Designing a minibinder against a Microbacteriaceae acyltransferase

The surface this binder covers lies near the N terminus of an acyltransferase from Microbacteriaceae. Two helical stretches and the loop between them present leucines, valines and tryptophans, with arginines and small polar residues among them. The binder is a helical protein of 83 residues.

The target sequence, which may be one domain of the enzyme, is: MGARVHLVNLVSAVLPQTRWFSTRRRLYQWAGADLAPGVRINGGVVLQGSNVTIGEGTWVGRRTEIVPGSHAKVTIGVRCDVSQDVLFVTGTHEIGTSTRRAGPGRSDPITVGDGCWIGARATLLGGTTLGNGVVVGAGAVVMGTFPDDVLIVGTPARVVREL

The starting binder is: MDEEEAREILERQFERAKPFLDEEDIEFLEYFRKRVKSPEEQKEFLMVLVILVKDTPKGEEILESIKKDNPEVYDEYISLLNQ

Predicted starting complex, target first:
């Protein structure tokens, strides 16, 4: 994580949660994140790196944390609603032996299409690809690839219906 | 630098920059300024001020003023640019 992003996270934490979206966006843009016009980042949001792209008109809810890797981007499309306390984490480990289950580290990108609604406290793991118009149920743990216009829920998340 | 002198410098830099900031930036900085209590927070305020004003017609002039008044802040800002 770069020192620029760290500074912006600290400053953003002192702001009211639902004000000064343009100023907050421009600070994160200065830190290196690729944030389109109309992106709204609520208070308590933490970027753990700058390898993040967020499309026009997307809302990121309070205390959501986005953890990209240097080579594992988090991409969120346009007109998405990311609820509070969501976690995007690209890093993981291969499952190792019984003497140390956290094996070799790896990091895989996360891609969310346009018009998605990510429910509160959902976790999106590295390698996740969501199509357009996907709804993620609150508290879901998401891994893998999901087509457009589905509702996914659970741990691990499964398609429960087409929308 | 004592606490009162540091606050005066912070206020001077903010007032100098205001004409070149949009209304939202000014409101944000006023809110932030009222919550600055520690030397570290003063440094953070000045760095944010520089970030918000740097691309304005007076950005370079304001940055030079900070270099003179607060060389530690200036050095840290330059360090961040080089990362």
């Amino acid at each position: 994580m770069g020192a620029r992003v760290h500074l912006v996270n600290l400053v953003s934490a002192v702001l009211p949660q639902t004000r000064w979206f343009s100023t907050r966006r421009r600070l994160y843009q200065w830190a290196g994140a690729d944030l389109a016009p109309g992106v709204r980042i609520n208070g308590g949001v933490v970027l753990q790196g700058s390898n993040v792209t967020i499309g026009e008109g997307t809302w990121v809810g309070r205390r959501t944390e986005i953890v990209p890797g240097s080579h594992a981007k988090v991409t969120i499309g346009v007109r998405c609603d990311v609820s509070q306390d969501v976690l995007f984490v690209t890093g993981t480990h291969e499952i190792g032996t019984s003497t140390r289950r956290a094996g070799p580290g790896r990091s895989d990108p996360i891609t969310v299409g346009d018009g998605c609604w990510i429910g509160a406290r959902a976790t999106l793991l590295g390698g996740t690809t969501l199509g357009n118009g996907v709804v993620v149920g609150a508290g879901a743990v998401v891994m893998g690839t999901f087509p457009d216009d589905v509702l996914i829920v659970g741990t691990p998340a499964r398609v429960v219906r087409e929308l | 630098m004592d606490e009162e002198e540091a606050r005066e410098i912070l206020e001077r830099q903010f007032e100098r920059a205001k004409p070149f900031l949009d209304e939202e930036d000014i409101e944000f900085l006023e809110y932030f300024r009222k919550r600055v209590k520690s030397p570290e927070e003063q440094k953070e305020f000045l760095m944010v001020l520089v970030i918000l004003v740097k691309d304005t017609p007076k950005g370079e002039e304001i940055l030079e003023s900070i270099k003179k008044d607060n060389p530690e802040v200036y050095d840290e800002y330059i360090s961040l640019l080089n990362q």

All structures and outcomes here are computed, with no binding measured in an experiment. Each trial edits the best design so far, called the template, and is compared with it.

What follows from Y to N at position 77, in the binder's fifth helix? The result is a predicted loss. The binder's Y77 rests against the target's W30, and with asparagine there the complex cannot be placed reliably. A small polar amide is probably a poor substitute for an aromatic ring beside a tryptophan. The starting design remains the template.

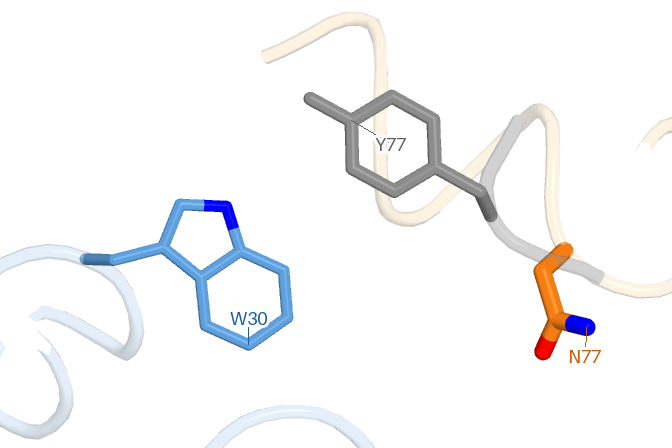
Y to N at position 77 beside the target's W30, with the old side chain in gray, the new one in orange and target residues in blue. Each close-up shows one of several predicted models, with close polar atoms joined by dashes; some don't hold up in repeat predictions, and the text doesn't count them.

How does E to S at position 24, in the second helix, fare? The modelled interaction gets weaker. The binder's E24 lies against the target's W20 and S22, and hydrogen bonds to the backbone of F21, S22 and T23 and to the T23 side chain. Serine is uncharged and probably too short to reach these partners, although the variant's position is too uncertain to confirm that.

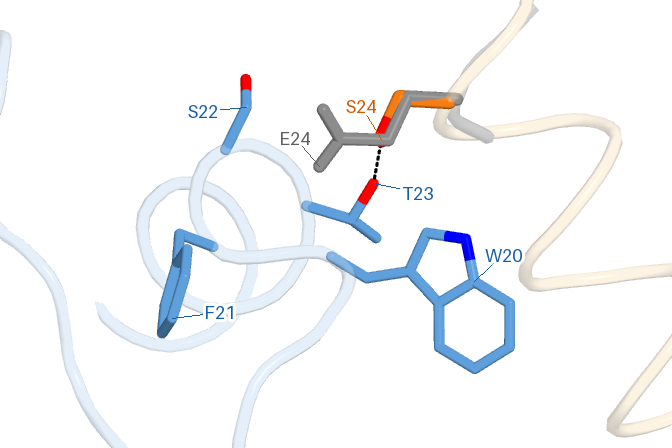
E to S at position 24, with the target's W20, F21, S22 and T23.

What about F to M at position 28, in the same helix? This brings a large predicted gain. Phenylalanine touches the target's V11, L15, W20, T23 and L27. Methionine keeps L15, W20 and T23 while giving up the others, and the binder's Y31 now reaches the target's L15. A flexible chain may let the helix settle more comfortably than a rigid ring does. The design with M28 becomes the template.

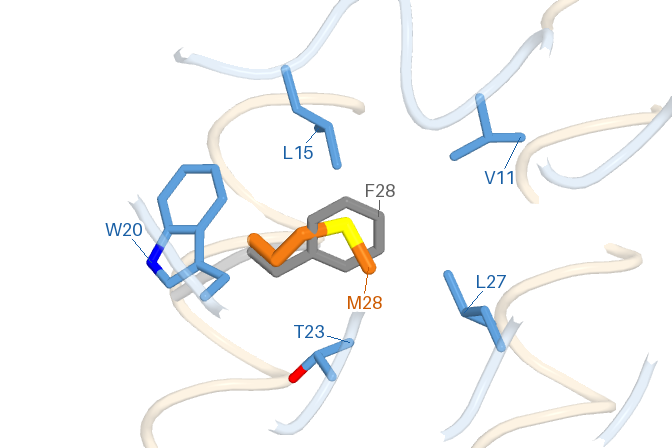
F to M at position 28, with the target's V11, L15, W20, T23 and L27.

What does L to N at position 52, in the third helix, do? Predicted affinity is much lower. The binder's L52 sits against the target's T23 and L27, and the asparagine variant has no dependable bound arrangement. The likely cost is putting an amide, which needs hydrogen bond partners, where leucine supplies a fitted nonpolar surface.

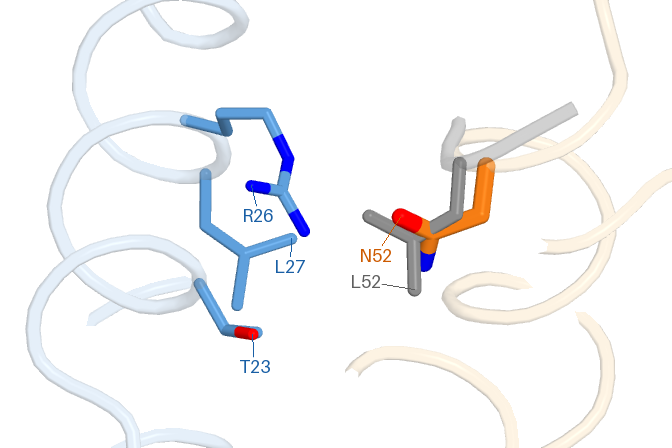
L to N at position 52, with the target's T23, R26 and L27.

Suppose we combine E to Q at position 24, K to M at position 54 and L to Q at position 81. Where does that leave us? The variant underperforms badly in silico, and its docking is uncertain. In the template, E24 bonds to the target's F21 to T23 segment, K54 leans on the target's W30, and L81 makes a backbone hydrogen bond to the target's R4. Losing the charge at position 24 would fit the serine result, but any of these edits could be responsible.

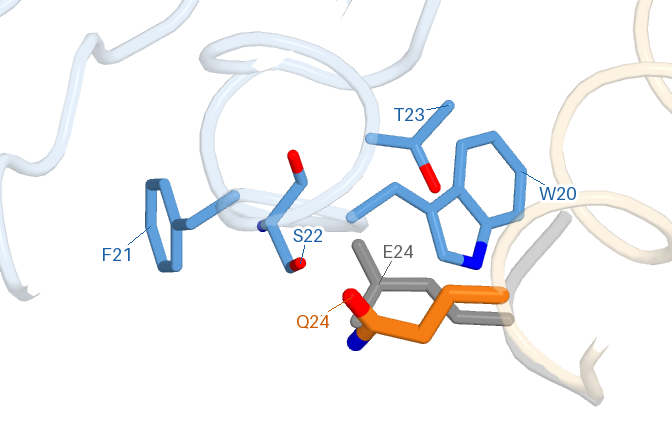
E to Q at position 24, laid onto the earlier design's pose, with the target's W20, F21, S22 and T23.

How about V to T at position 48, in the third helix, with L to M at position 80, in the fifth? The modelled interaction gets stronger. Position 48 moves from the target's V11 to its L27. Position 80 trades the target's W30 for L7, keeping A3 and the backbone bond to R4, and the binder's E44 picks up the target's L10. Threonine has valine's branched shape with a hydroxyl replacing a methyl, so this may be a subtle reseating of the helix. This trial alone cannot divide the credit, and both edits enter the template.

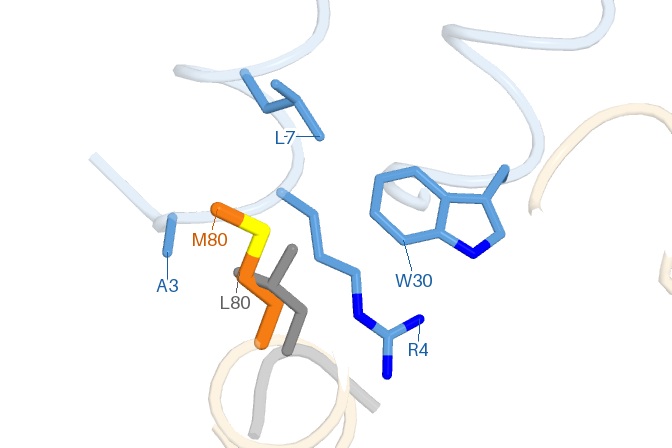
L to M at position 80, with the target's A3, R4, L7 and W30.

What happens with E to R at position 27, in the second helix, and E to G at position 44, in the third? There is a large predicted loss. The binder's E27 lies against the target's W20 and hydrogen bonds to it, whereas arginine only grazes it. The binder's E44 covers the target's L7 and L10, whereas glycine hardly meets L7 and V11. The salt bridge from the binder's D22 to the target's R26 also goes, as do E24's bonds to the backbone of F21 and S22. A reversed charge near the target's arginines and a helix-loosening glycine are both plausible causes.

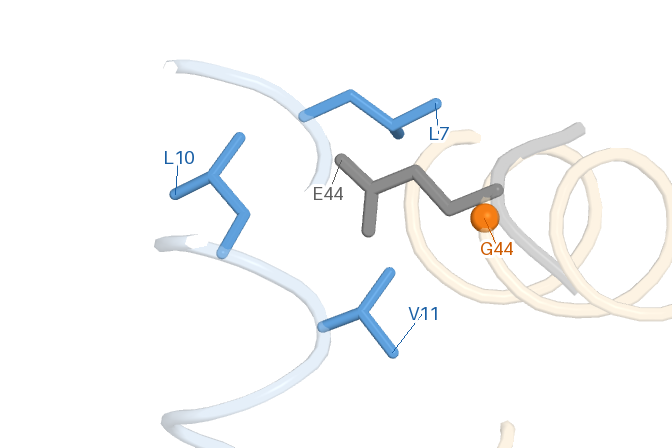
E to G at position 44, with the target's L7, L10 and V11.

What does M to F at position 28 do in the present template? Predicted affinity is lower. The ring regains the target's V11 and L27, and the binder's M80 gains the target's W30, so the contacts alone do not explain the loss. The result agrees with the earlier comparison of these residues: touching more of the target need not mean fitting it better.

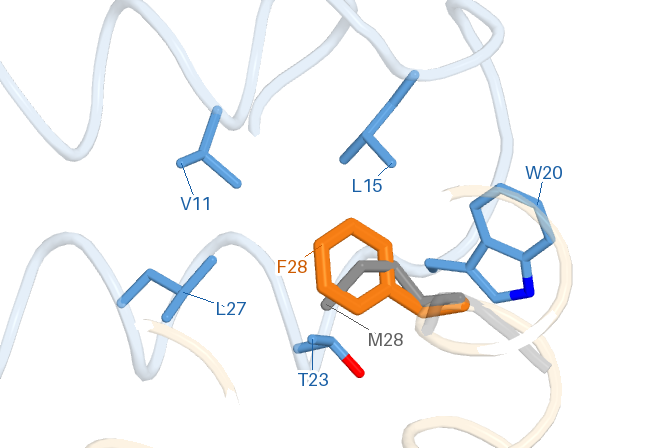
M to F at position 28, with the target's V11, L15, W20, T23 and L27.

How does L to M at position 52 turn out? The modelled interaction gets much weaker. Leucine meets the target's T23 and L27, but methionine merely brushes T23. The binder's D22 again loses the target's R26, and E24 loses the backbone of F21 and S22. Since both asparagine and methionine do poorly, the site seems to need leucine's branched shape as well as its nonpolar character.

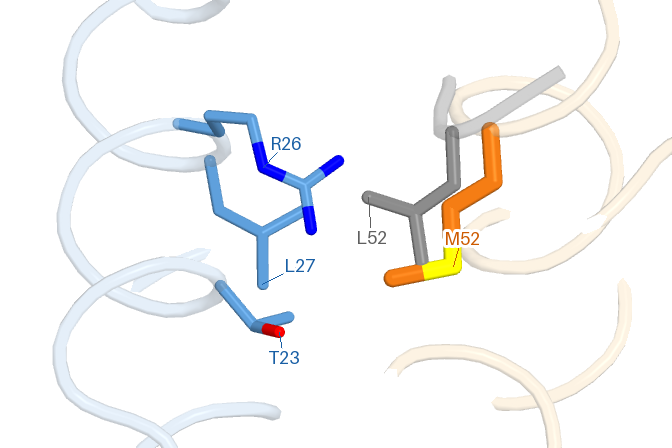
L to M at position 52, with the target's T23, R26 and L27.

And M to A at position 28? Predicted affinity is essentially unchanged. Alanine still meets the target's W20 and T23 but lets go of L15, and the binder's E44 loses the target's L10. Bulk is apparently dispensable here, and alanine's strong preference for helices may offset its shorter reach. The template keeps M28.

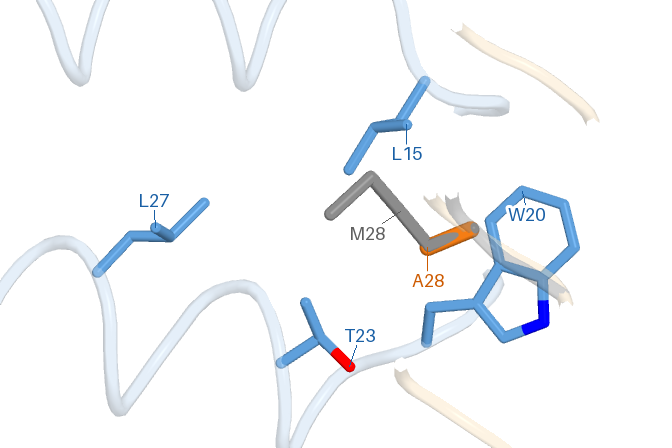
M to A at position 28, with the target's L15, W20, T23 and L27.

What comes of D to S at position 25 together with Y to Q at position 31, both in the second helix? The pair underperforms by a wide margin in silico, leaving no trustworthy placement. The binder's D25 hydrogen bonds to the target's T23 and forms a salt bridge with R26, while its Y31 covers the target's L15, P16 and W20. Serine removes the charge and glutamine removes the ring, and we cannot tell which matters more.

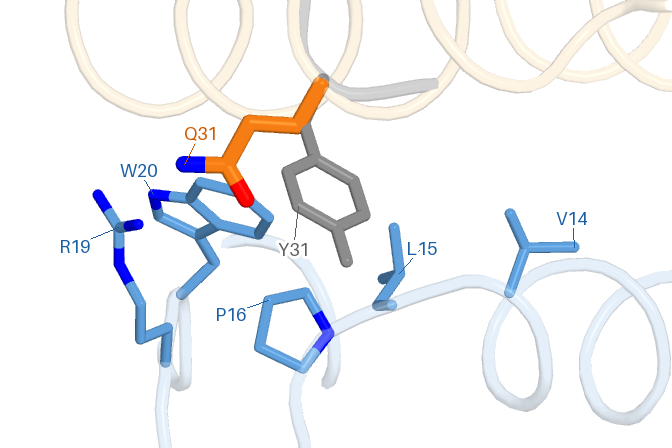
Y to Q at position 31, laid onto the earlier design's pose, with the target's V14, L15, P16, R19 and W20.

What is the effect of E to W at position 27? It gives a large predicted loss. Glutamate both lies against the target's W20 and hydrogen bonds to it, and with tryptophan the binder's location becomes uncertain. A bulky indole cannot accept a hydrogen bond as a carboxylate does, and it may crowd the target's loop.

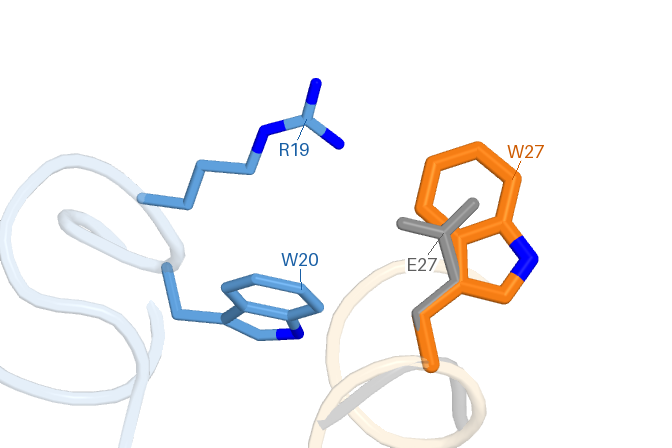
E to W at position 27, with the target's R19 and W20.

Where does M to S at position 28 take us? The modelled interaction gets weaker. Serine keeps the target's W20 but loses L15 and T23. Because alanine is tolerated, small size alone is an unlikely explanation. The hydroxyl probably suits these mostly nonpolar surroundings poorly, and serine is less favorable in a helix.

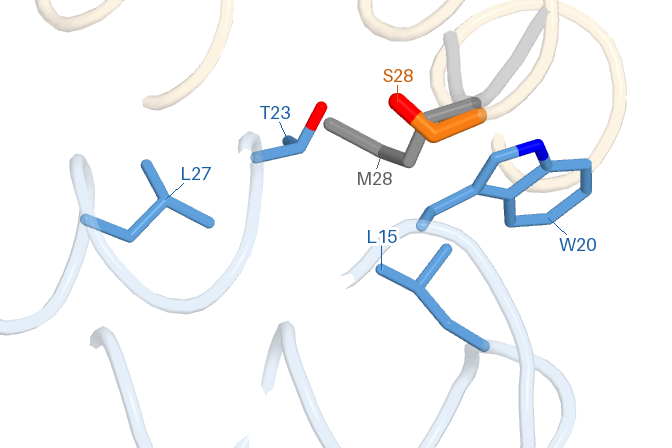
M to S at position 28, with the target's L15, W20, T23 and L27.

What about M to L at position 80? The variant performs about level with the template in silico. Leucine exchanges the target's L7 for W30 and keeps A3 and the backbone bond to R4. Either nonpolar residue seems to serve, which points to T48 as the main source of the earlier paired gain. M80 stays.

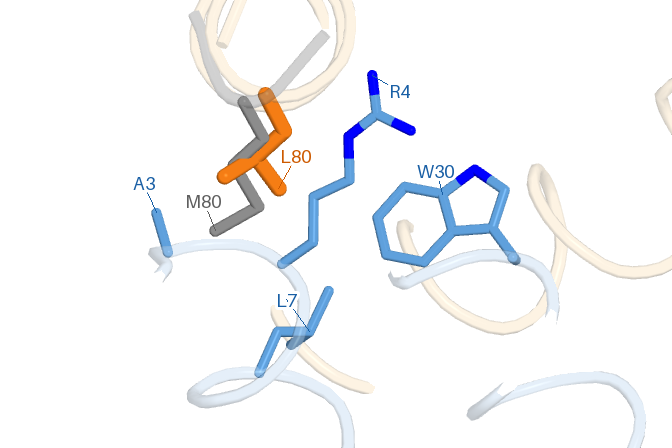
M to L at position 80, with the target's A3, R4, L7 and W30.

What if we make D to N at position 22, in the loop before the second helix, along with M to L at position 47 and L to V at position 81? The combination outperforms the template in silico. The binder's N22 gives up the salt bridge and only skims the target's R26. L47 keeps contact with the target's L7, V81 keeps the backbone bond to R4, and the binder's M80 gains the target's W30. Better nonpolar packing may outweigh the lost charge, though no edit is tested alone. All three enter the template.

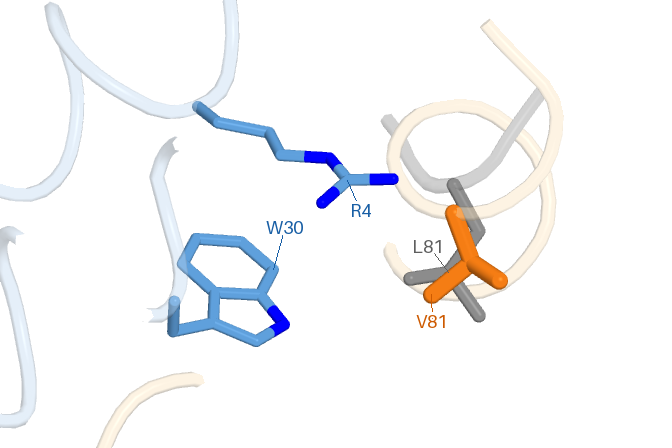
L to V at position 81, with the target's R4 and W30.

How do D to E at position 25, E to L at position 27 and Y to F at position 31 fare together? Predicted affinity is much lower, and no reliable complex emerges. In the template, D25 holds the target's T23 and R26, E27 bonds to W20 and now forms a salt bridge with R19, and Y31 covers L15, P16 and W20. The edits lengthen one acid, remove another and strip a hydroxyl. Losing E27 fits the other results at that position, but the blame cannot be assigned.

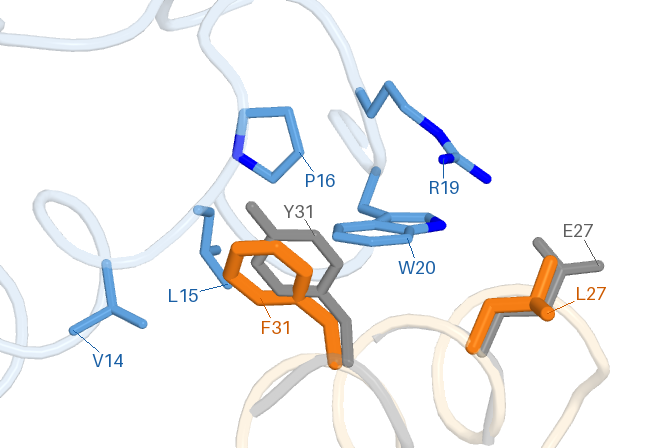
Y to F at position 31 and E to L at position 27, laid onto the earlier design's pose, with the target's V14, L15, P16, R19 and W20.

The best design overall carries N22, M28, L47, T48, M80 and V81. It far outperforms the starting binder in silico, and its interface is predicted with confidence.

Its sequence is: MDEEEAREILERQFERAKPFLNEEDIEMLEYFRKRVKSPEEQKEFLLTLVILVKDTPKGEEILESIKKDNPEVYDEYISMVNQ

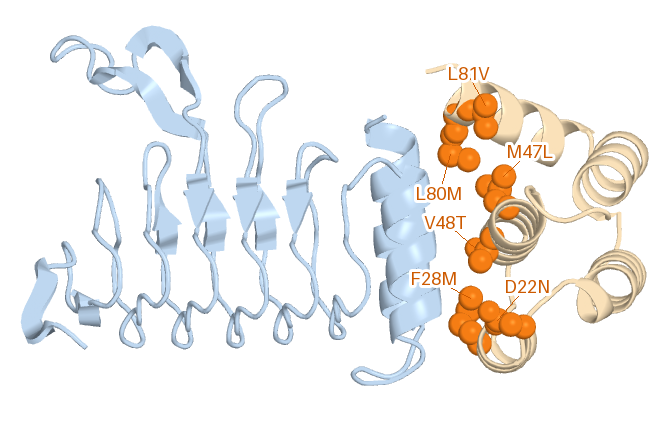
The whole final complex, with the target in pale blue, the binder in pale orange and side chains that differ from the start as orange spheres.

What does this target want from a binder? The predictions favor acidic residues along the second helix: E24 for the target's F21 to T23 backbone, D25 for its T23 and R26, and E27 for its R19 and W20. Beside them they favor methionine or alanine at position 28, and Y31 over the target's L15, P16 and W20. The evidence for D25 and Y31 comes only from combined edits, and the charge at binder position 22 appears dispensable.

In the third helix, the predictions favor leucine at position 52 and threonine at position 48, both against the target's L27. The binder's E44 and L47 cover the target's L7, while I51 and K54 meet its W30, though their separate contributions are untested. In the fifth helix, the favored choices are tyrosine over asparagine at position 77 and methionine or leucine at position 80, with the backbone at positions 80 and 81 bonding to the target's R4.

The predictions argue against replacing the glutamates at positions 24 and 27, putting phenylalanine or serine at position 28, and exchanging L52 even for a residue as similar as methionine.